# Designing a minibinder for a Planctomycetaceae 18 kDa heat shock protein

How can a small helical protein cover an oily surface while accommodating the charged groups around it? That is the problem at this site on the 18 kDa heat shock protein from Planctomycetaceae, where helices and strands present hydrophobic side chains among acidic and basic ones. Burying a hydrophobic group is generally favorable, but taking water away from a charge is costly unless a partner replaces it.

Target sequence, possibly one domain of the protein: MSASPSGPVTGSLERIRSEIGRLVDDAWTSGERAMDAIGLRRTSMPAIDVIEHADRVHVAVDLPGVTPESIDVSIVGNMLTVQGSYATILTEGGTTHLSERPRGTFKRLVPLPASVNSEDVRAESRNGVLQISVGKIETAKPRKIPVSGAQPMI

Starting binder, 94 residues: HNPGERAEQAAIDRLVRDVAGEVTPAEAVAELESLARDYGVTDEADFAALRAELPADPDRPVTQAELRRILLRFMRIMRRHLRRLFRALRRRAQ

Folding the sequences together gives this model.
């Protein structure tokens, strides 16, 4: 006879996961702010938004001039990775007087705020913005509790 | 004496006070291992270090002291992992 974990502890485990996950996210954000202060983030890490909805997580990534075919998007567990190369637009024979656009390769690692289904991912690049939508696993979605009326059917 | 570390410890202390006795050490460690994998931790030494915080009887309700040790060990593992990721990003960015 093998013992199973008790059912009543699920809420407390979920709280541990969410609160500790927040602390890890805060540590990540602090590291990003440090890179931002010395300018590294703006030259090598595209800007992003992460938006959590009831059923999905959406990520928008600024990738001006980057073709969809040159973008590599992957998810392992709750970590989204976006990488590739910015387009080169300098032509031979020109004189550069100012160069502020991002260039070279980029890689951005994005911890997602919910447990996601890596097989339920959509990605589309339009107007220089990569839009990623990933579904939450069923246990991370709100659940409606049916309320029954005791009415026999005749 | 780091302000971010103090805020982290205060958050951990509140969580421990609220949920200790509600879970077992084994359940807490298993949940944290799953969370670490979500952030890309793959080094078995990190998982072994976390499991080393388990008491001899890991299937009874966790004490506050035990849960605090488990959570602090987890955060040290995660901070080390994040520093490795940031060092890799810095090398690529020039």
């Amino acid at each position: 006879m093998s013992a199973s974990p008790s059912g009543p502890v699920t809420g407390s485990l979920e709280r541990i996961r969410s609160e500790i996950g927040r602390l890890v996210d805060d540590a990540w954000t602090s590291g990003e702010r440090a890179m931002d202060a010395i300018g590294l983030r703006r030259t090598s890490m595209p800007a992003i938004d992460v938006i959590e909805h009831a059923d999905r997580v959406h990520v928008a990534v600024d990738l001006p001039g980057v073709t969809p075919e040159s973008i590599d998007v992957s998810i392992v567990g709750n970590m989204l990775t976006v990488q590739g190369s910015y387009a080169t637009i300098l032509t031979e024979g020109g004189t550069t007087h100012l160069s502020e656009r991002p260039r070279g390769t980029f890689k951005r690692l994005v911890p997602l705020p919910a447990s996601v289904n890596s097989e339920d991912v959509r990605a589309e690049s339009r107007n220089g913005v990569l839009q990623i939508s990933v579904g939450k696993i069923e246990t991370a979605k709100p659940r409606k509790i049916p309320v029954s009326g005791a009415q026999p059917m005749i | 004496h780091n302000p971010g570390e103090r805020a982290e410890q205060a958050a951990i202390d509140r969580l421990v006070r609220d949920v200790a006795g509600e879970v077992t050490p084994a359940e807490a460690v298993a949940e944290l291992e799953s969370l670490a994998r979500d952030y890309g931790v793959t080094d078995e030494a990190d998982f072994a270090a976390l499991r080393a915080e388990l008491p001899a009887d890991p299937d009874r309700p966790v004490t506050q002291a035990e849960l605090r040790r488990i959570l602090l060990r987890f955060m040290r593992i995660m901070r080390r992992h994040l520093r490795r990721l940031f060092r890799a990003l810095r090398r690529r960015a020039q």

All structures and binding outcomes here are computed predictions, with no laboratory measurement behind them. A script chooses the edits, and each variant is built on and compared with the baseline, the best design so far. Residues belong to the binder unless identified as the target's.

## The two ends of the interface

What does E22Q+L89F do? E22, in a binder loop, rests against target S12, while L89 in helix 4 meets the target's strand residues K107 and L109.

Result: Predicted binding is about the same, so the baseline stays. Q22 hydrogen-bonds to target S12, and F89 adds target M35 and R108 to its neighbors. Extra contacts alone evidently need not bring an advantage.

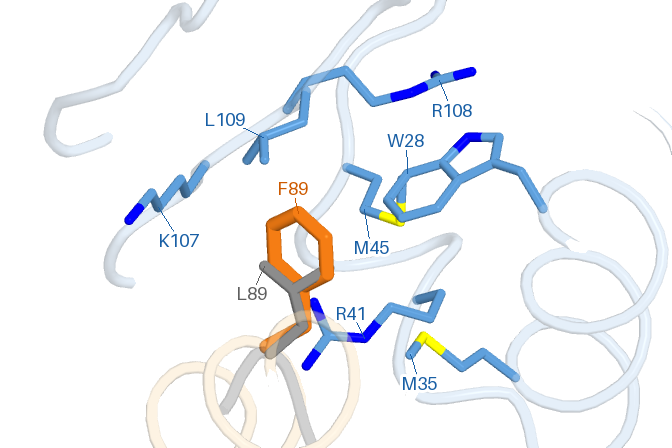
L89F near target M35, K107, R108 and L109, with the old side chain gray, the new one orange and target residues blue. These views use one predicted model apiece and draw its polar contacts as dashes; the text follows the consensus of the predictions, so the two can differ.

How does E27G+F74L fare? E27 in helix 2 lies against target L13, and F74 in helix 4 against target I20.

Result: The pair leaves predicted binding essentially unchanged and is not kept. Both smaller residues nearly lose their partners, while E31 gains a backbone hydrogen bond with target R17 and L32 reaches target I16. The old contacts may be dispensable, or the new ones may compensate.

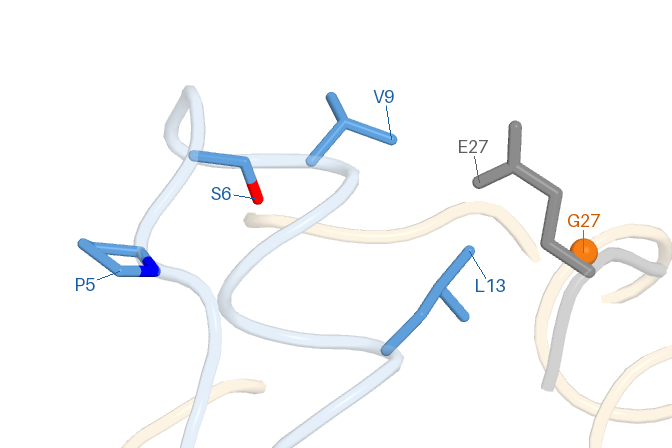
E27G beside target V9 and L13.

What follows from A28V+L82F+L89M+R90A? A28 in helix 2 grazes target L13. In helix 4, L82 contacts target A27 and W28, L89 target K107 and L109, and R90 target L40.

Result: This combination is predicted to improve binding and becomes the baseline. F82 extends to target V24, and M89 adds target W28, M35, M45 and R108, while V28 and A90 make only glancing contact. A broader ring and a flexible methionine plausibly fit the hydrophobic surface more closely, though no single edit can be credited.

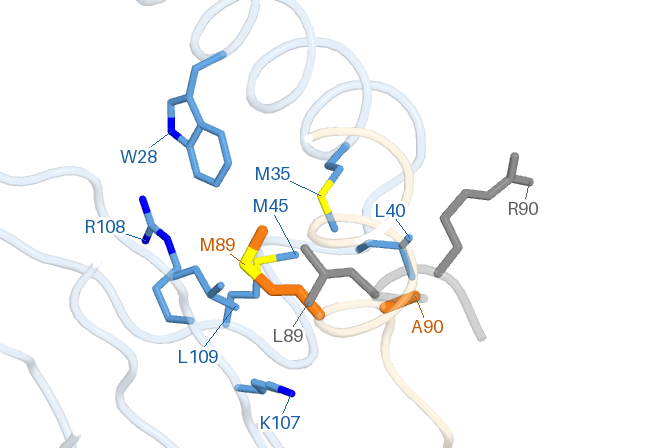
L89M+R90A among target W28, M35, L40, M45 and K107 to L109.

## The target's helical face

What happens with E27Q+F74H? E27 touches target L13, and F74 now spans target I20 and V24.

Result: Little changes in predicted binding, and the baseline holds. Q27 keeps its partner, H74 only skims the target, and L32 regains a contact with target I20 that the starting design has. Again, phenylalanine seems optional at position 74.

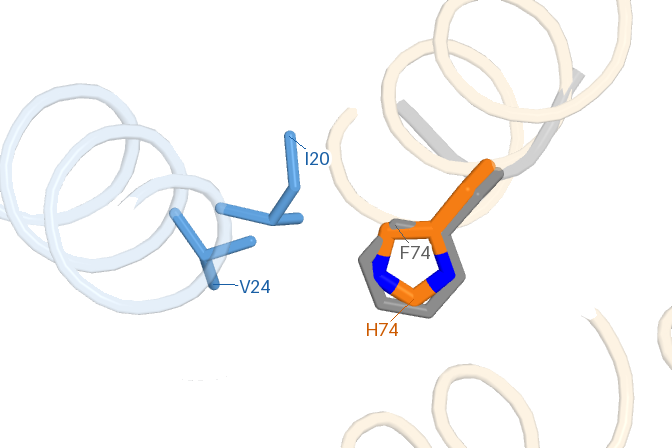
F74H next to target I20 and V24.

How does the interface respond to E27K+Y39F+R79N+F86V? E27 contacts target L13. Y39 in helix 2 lies against target V24, M79 and P111 and hydrogen-bonds to target D25. In helix 4, R79 brushes target A27, and F86 covers target W28, G31, E32 and M35.

Result: Predicted binding is weaker, and the edits are dropped. F39 lacks the hydroxyl that bonds to target D25, V86 no longer reaches target G31 or E32, and M89 loses target K107 and R108. Either the missing hydrogen bond or the reduced packing could be responsible.

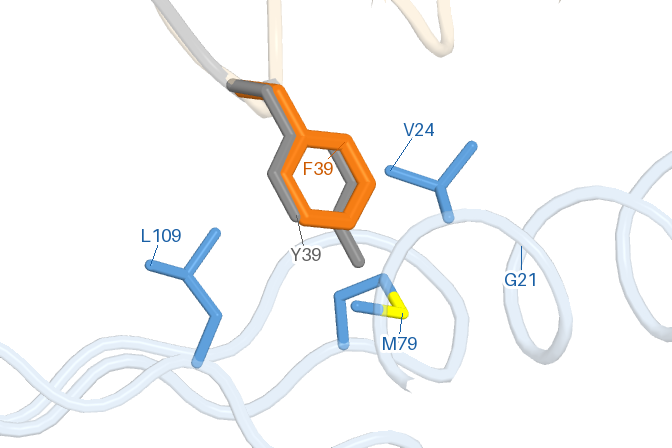
Y39F near target V24, M79 and L109, with the old binder laid onto the new pose.

What is the effect of L15V+E27L? L15 in helix 1 sits among target R15, I16, E19 and I20, and E27 adjoins target L13.

Result: Binding is predicted to be similar, so the baseline remains. Of the leucine's partners, V15 keeps only target E19, while L27 still meets target L13. V19, V23 and V28 pick up target R15, V9 and I16, respectively, perhaps offsetting the shorter side chain.

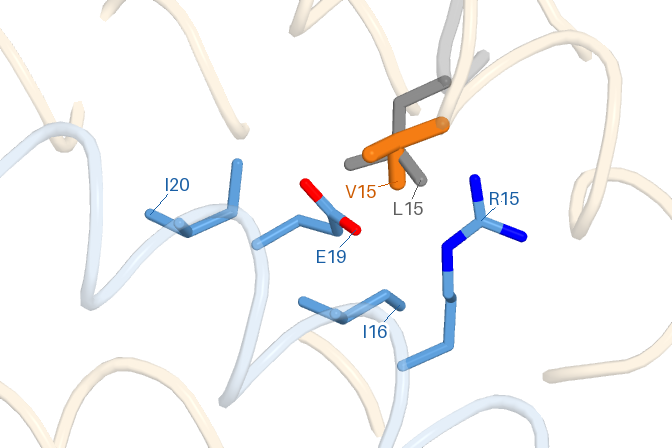
L15V among target R15, I16, E19 and I20.

What comes of F82V+F86D? These helix 4 rings share target W28, with F82 also touching target V24 and A27, and F86 target G31, E32 and M35.

Result: Predicted binding is far weaker, and the variant is discarded. The binder shifts, leaving V82 against target W28 and D86 against target L109, while D38 loses its backbone hydrogen bond to target N78. Removing both rings and putting a charge beside hydrophobic residues probably undermines the central packing.

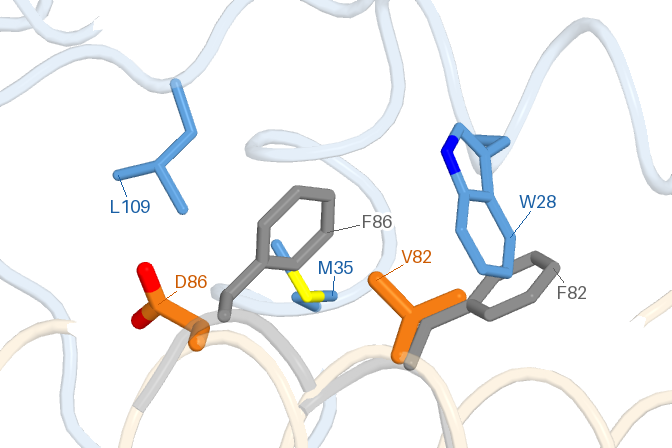
F82V+F86D near target W28, M35 and L109, with the old binder superimposed on the new pose.

## The strands and the polar rim

What does G40S+R92H change? G40, in the loop after helix 2, makes faint contact with target V76 and M79. R92 in helix 4 has no steady partner on the target.

Result: Predicted binding is stronger, and both edits enter the baseline. S40 settles against target V76 and M79. H92 hydrogen-bonds to target T105 and lies along target T105, F106 and K107. Both edits may help secure the strands, with a mostly neutral histidine suiting the nearby lysine better than arginine does.

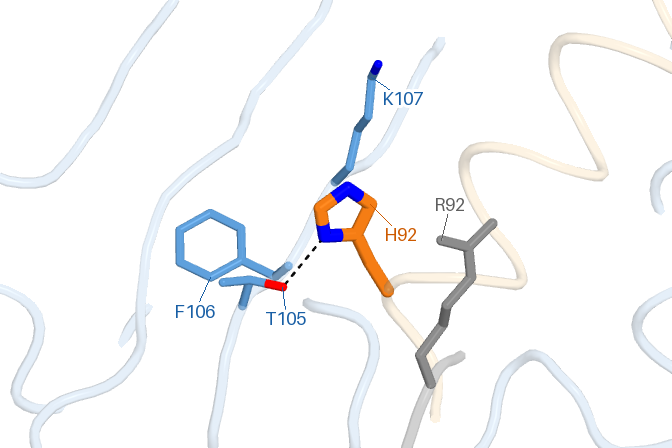
R92H beside target T105, F106 and K107, with the old binder laid onto the new pose.

How does E27V+E31W compare? In helix 2, E27 touches target L13, and E31 forms a salt bridge with target R17.

Result: No clear change in binding is predicted, and neither edit is kept. V27 retains target L13, and W31 lies on target R17 and I20. The salt bridge disappears, as does the hydrogen bond from S34 to target R17, so new packing may roughly balance lost polar contacts.

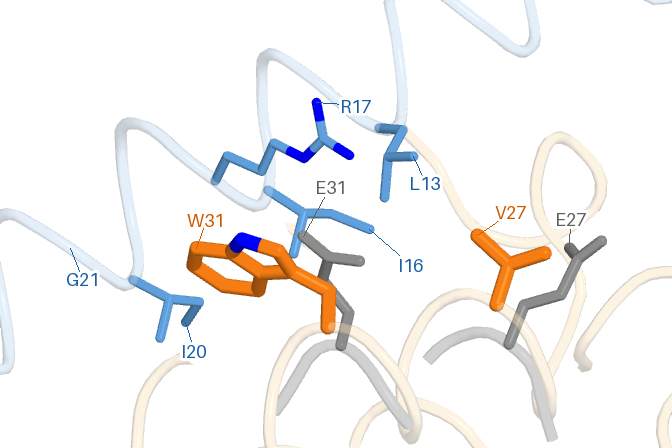
E27V+E31W near target L13, R17 and I20.

Where does D38N+M75F+L85M+F86W lead? D38 in helix 2 makes a salt bridge with target R17 and a backbone hydrogen bond with target N78. In helix 4, M75 meets target L23 and V24, L85 target W28 and L109, and F86 target W28, G31, E32 and M35.

Result: These edits are predicted to impair binding greatly, so the baseline stands. N38 loses both polar links, and W86 loses target E32, although F75 adds target I20 and M85 adds target M79. The lost links may matter most, but the larger rings could also fit poorly.

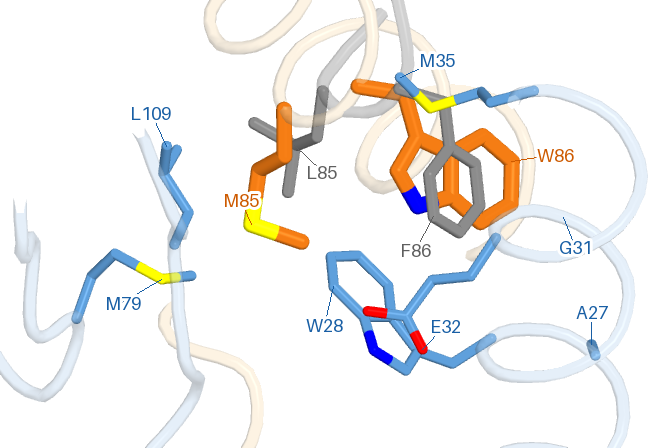
L85M+F86W among target W28, G31, E32, M35, M79 and L109.

What about D18L+E22Y+V28I+L71F? D18 in helix 1 forms a salt bridge with target R15, and E22 now hydrogen-bonds to target S12. V28 grazes target L13 and I16, and L71 in helix 4 touches target I20.

Result: Predicted binding stays roughly level, and the baseline is unchanged. L18, Y22 and I28 hardly engage the target, while F71 adds target I16. The polar contacts at this rim appear replaceable, at least alongside that added packing.

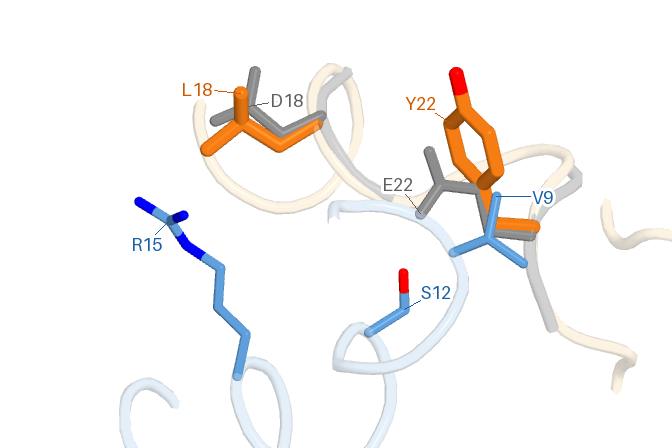
D18L+E22Y beside target V9, S12 and R15.

What does E27Q+H92R do? E27 contacts target L13, while H92 lies along target T105 to K107, hydrogen-bonding to the threonine.

Result: The pair is predicted to impair binding and is set aside. Q27 keeps its contact, but R92 loses target T105 and brings positive charge close to target K107. Since E27Q is tolerated in an earlier variant, losing the histidine is the likelier cause.

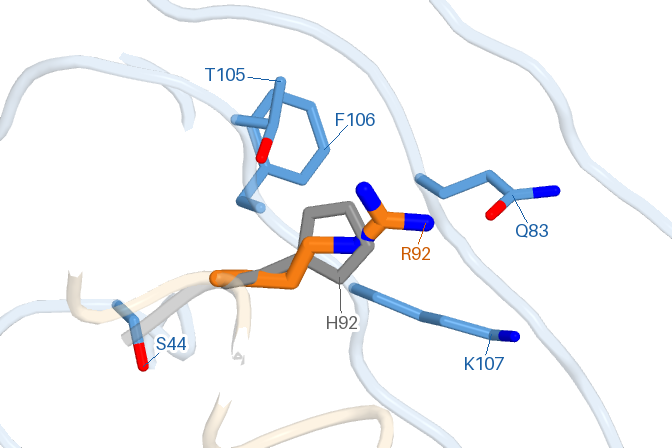
H92R near target T105, F106 and K107.

## Where charged and hydrophobic patches meet

How does L15Q+L85K fare? L15 contacts target R15, I16, E19 and I20, and L85 bridges target W28 and L109.

Result: Predicted binding weakens, so the baseline keeps both leucines. Q15 retains only target E19, K85 stays against the same hydrophobic pair, and I12 loses target L23. The tolerated L15V sheds the same contacts as L15Q, which suggests that the cost lies in placing polar or charged groups on oily surfaces.

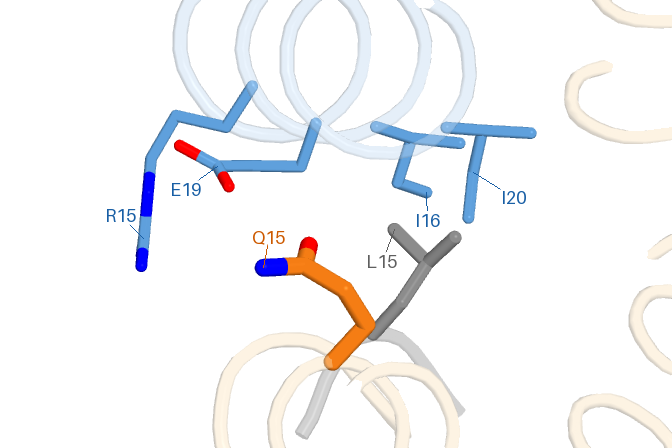
L15Q among target R15, I16, E19 and I20.

What follows from D18Q+Y39R+M89F+A90L? D18 pairs with target R15, and Y39 touches target V24 and M79 while bonding to target D25. M89 nestles among target W28, M35, M45, R108 and L109, and A90 skims target M35 and L40.

Result: Binding is predicted to be weaker, and the variant is not adopted. Q18 loses its salt bridge, and R39 forms one with target D25 but gives up the tyrosine's packing. F89 contacts only target M35 and K107, L90 meets target M35, and H92 loses its hydrogen bond. The new charge pair apparently cannot repay these combined losses.

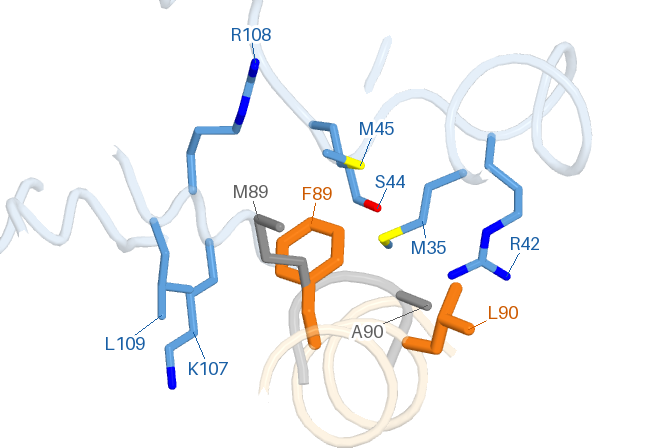
M89F+A90L near target M35, M45 and K107 to L109.

What happens with E27D+Y39I? E27 rests on target L13, while Y39 offers its ring to target V24 and M79 and its hydroxyl to target D25.

Result: Predicted binding is much weaker, and the baseline stays. D27 keeps its partner, but I39 scarcely reaches target V24. D38 loses its backbone bond to target N78, and S40 loses its packing against target V76 and M79. Given the tolerance at position 27, the tyrosine probably supports this whole stretch.

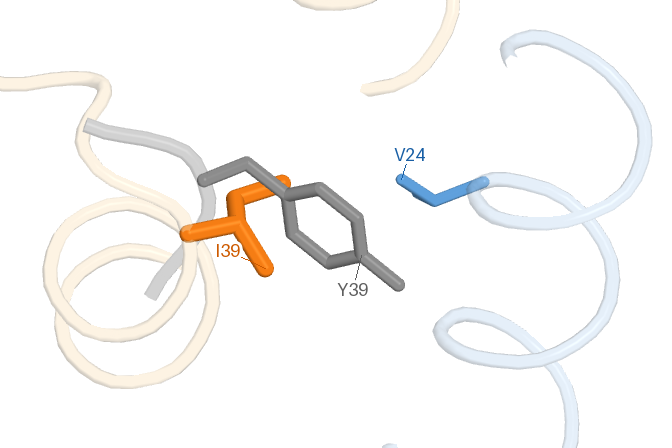
Y39I beside target V24, with the old binder superimposed on the new pose.

What is the effect of E8K+D18V? In helix 1, E8 lies against target L23, and D18 forms its salt bridge with target R15.

Result: The edits are predicted to impair binding and are dropped. K8 nearly loses target L23, V18 touches target R15 without a charge pair, and L32 and L35 lose target I20 and G21, respectively. The variant containing D18L tolerates losing the same bridge, so that loss alone does not explain the outcome.

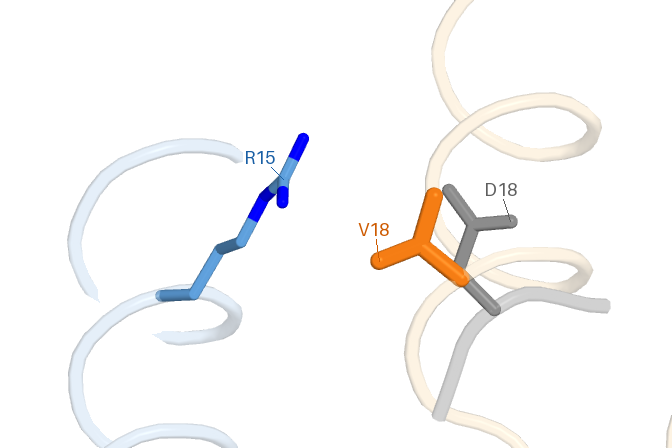
D18V next to target R15.

How does M78I+A88E compare? In helix 4, M78 contacts target V24, and A88 just brushes target K107.

Result: Predicted binding is stronger, making this variant the baseline. I78 keeps target V24, and E88 forms a salt bridge with target K107, although L32 loses target I20 and Y39 loses target M79. The charge pair is a plausible reason, but the isoleucine may also contribute.

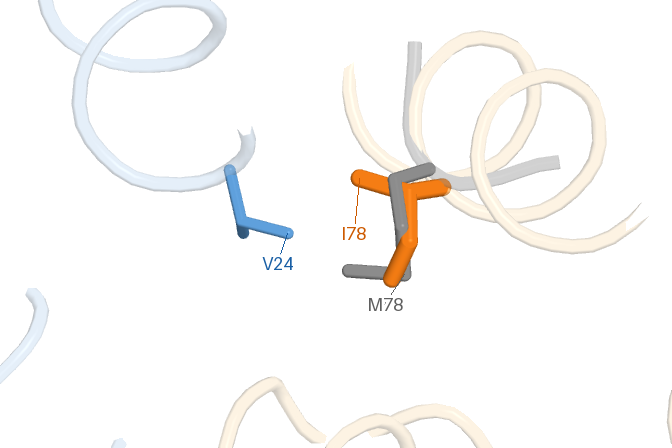
M78I beside target V24.

## The whole interface

The best design carries A28V+G40S+M78I+L82F+A88E+L89M+R90A+R92H. Its predicted binding is far stronger than the starting binder's, and its interface is modelled with confidence.

Final sequence: HNPGERAEQAAIDRLVRDVAGEVTPAEVVAELESLARDYSVTDEADFAALRAELPADPDRPVTQAELRRILLRFMRIIRRHFRRLFREMARHAQ

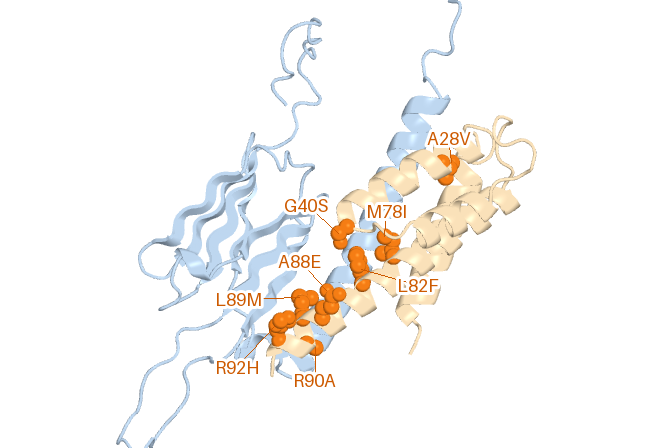
The final complex, with the target pale blue, the binder pale orange and side chains that differ from the start as orange spheres.

The predictions favor a hydrophobic face on helix 4 around target W28: phenylalanines at binder positions 82 and 86, leucine at 85 and a flexible methionine at 89. Along the adjacent strand, they favor histidine at 92 to bond with target T105 and glutamate at 88 to pair with target K107. At the end of helix 2, they favor aspartate at 38 for target R17, tyrosine at 39 to combine packing with a hydrogen bond to target D25, and serine at 40. Most of these preferences are inferred from edits made together.

Binder position 27 accepts varied side chains, and 22, 31 and 74 also show some freedom. The predictions argue against replacing Y39, shrinking the rings at 82 and 86, putting charge at 85 or 86, or placing arginine at 92 beside the target's lysine.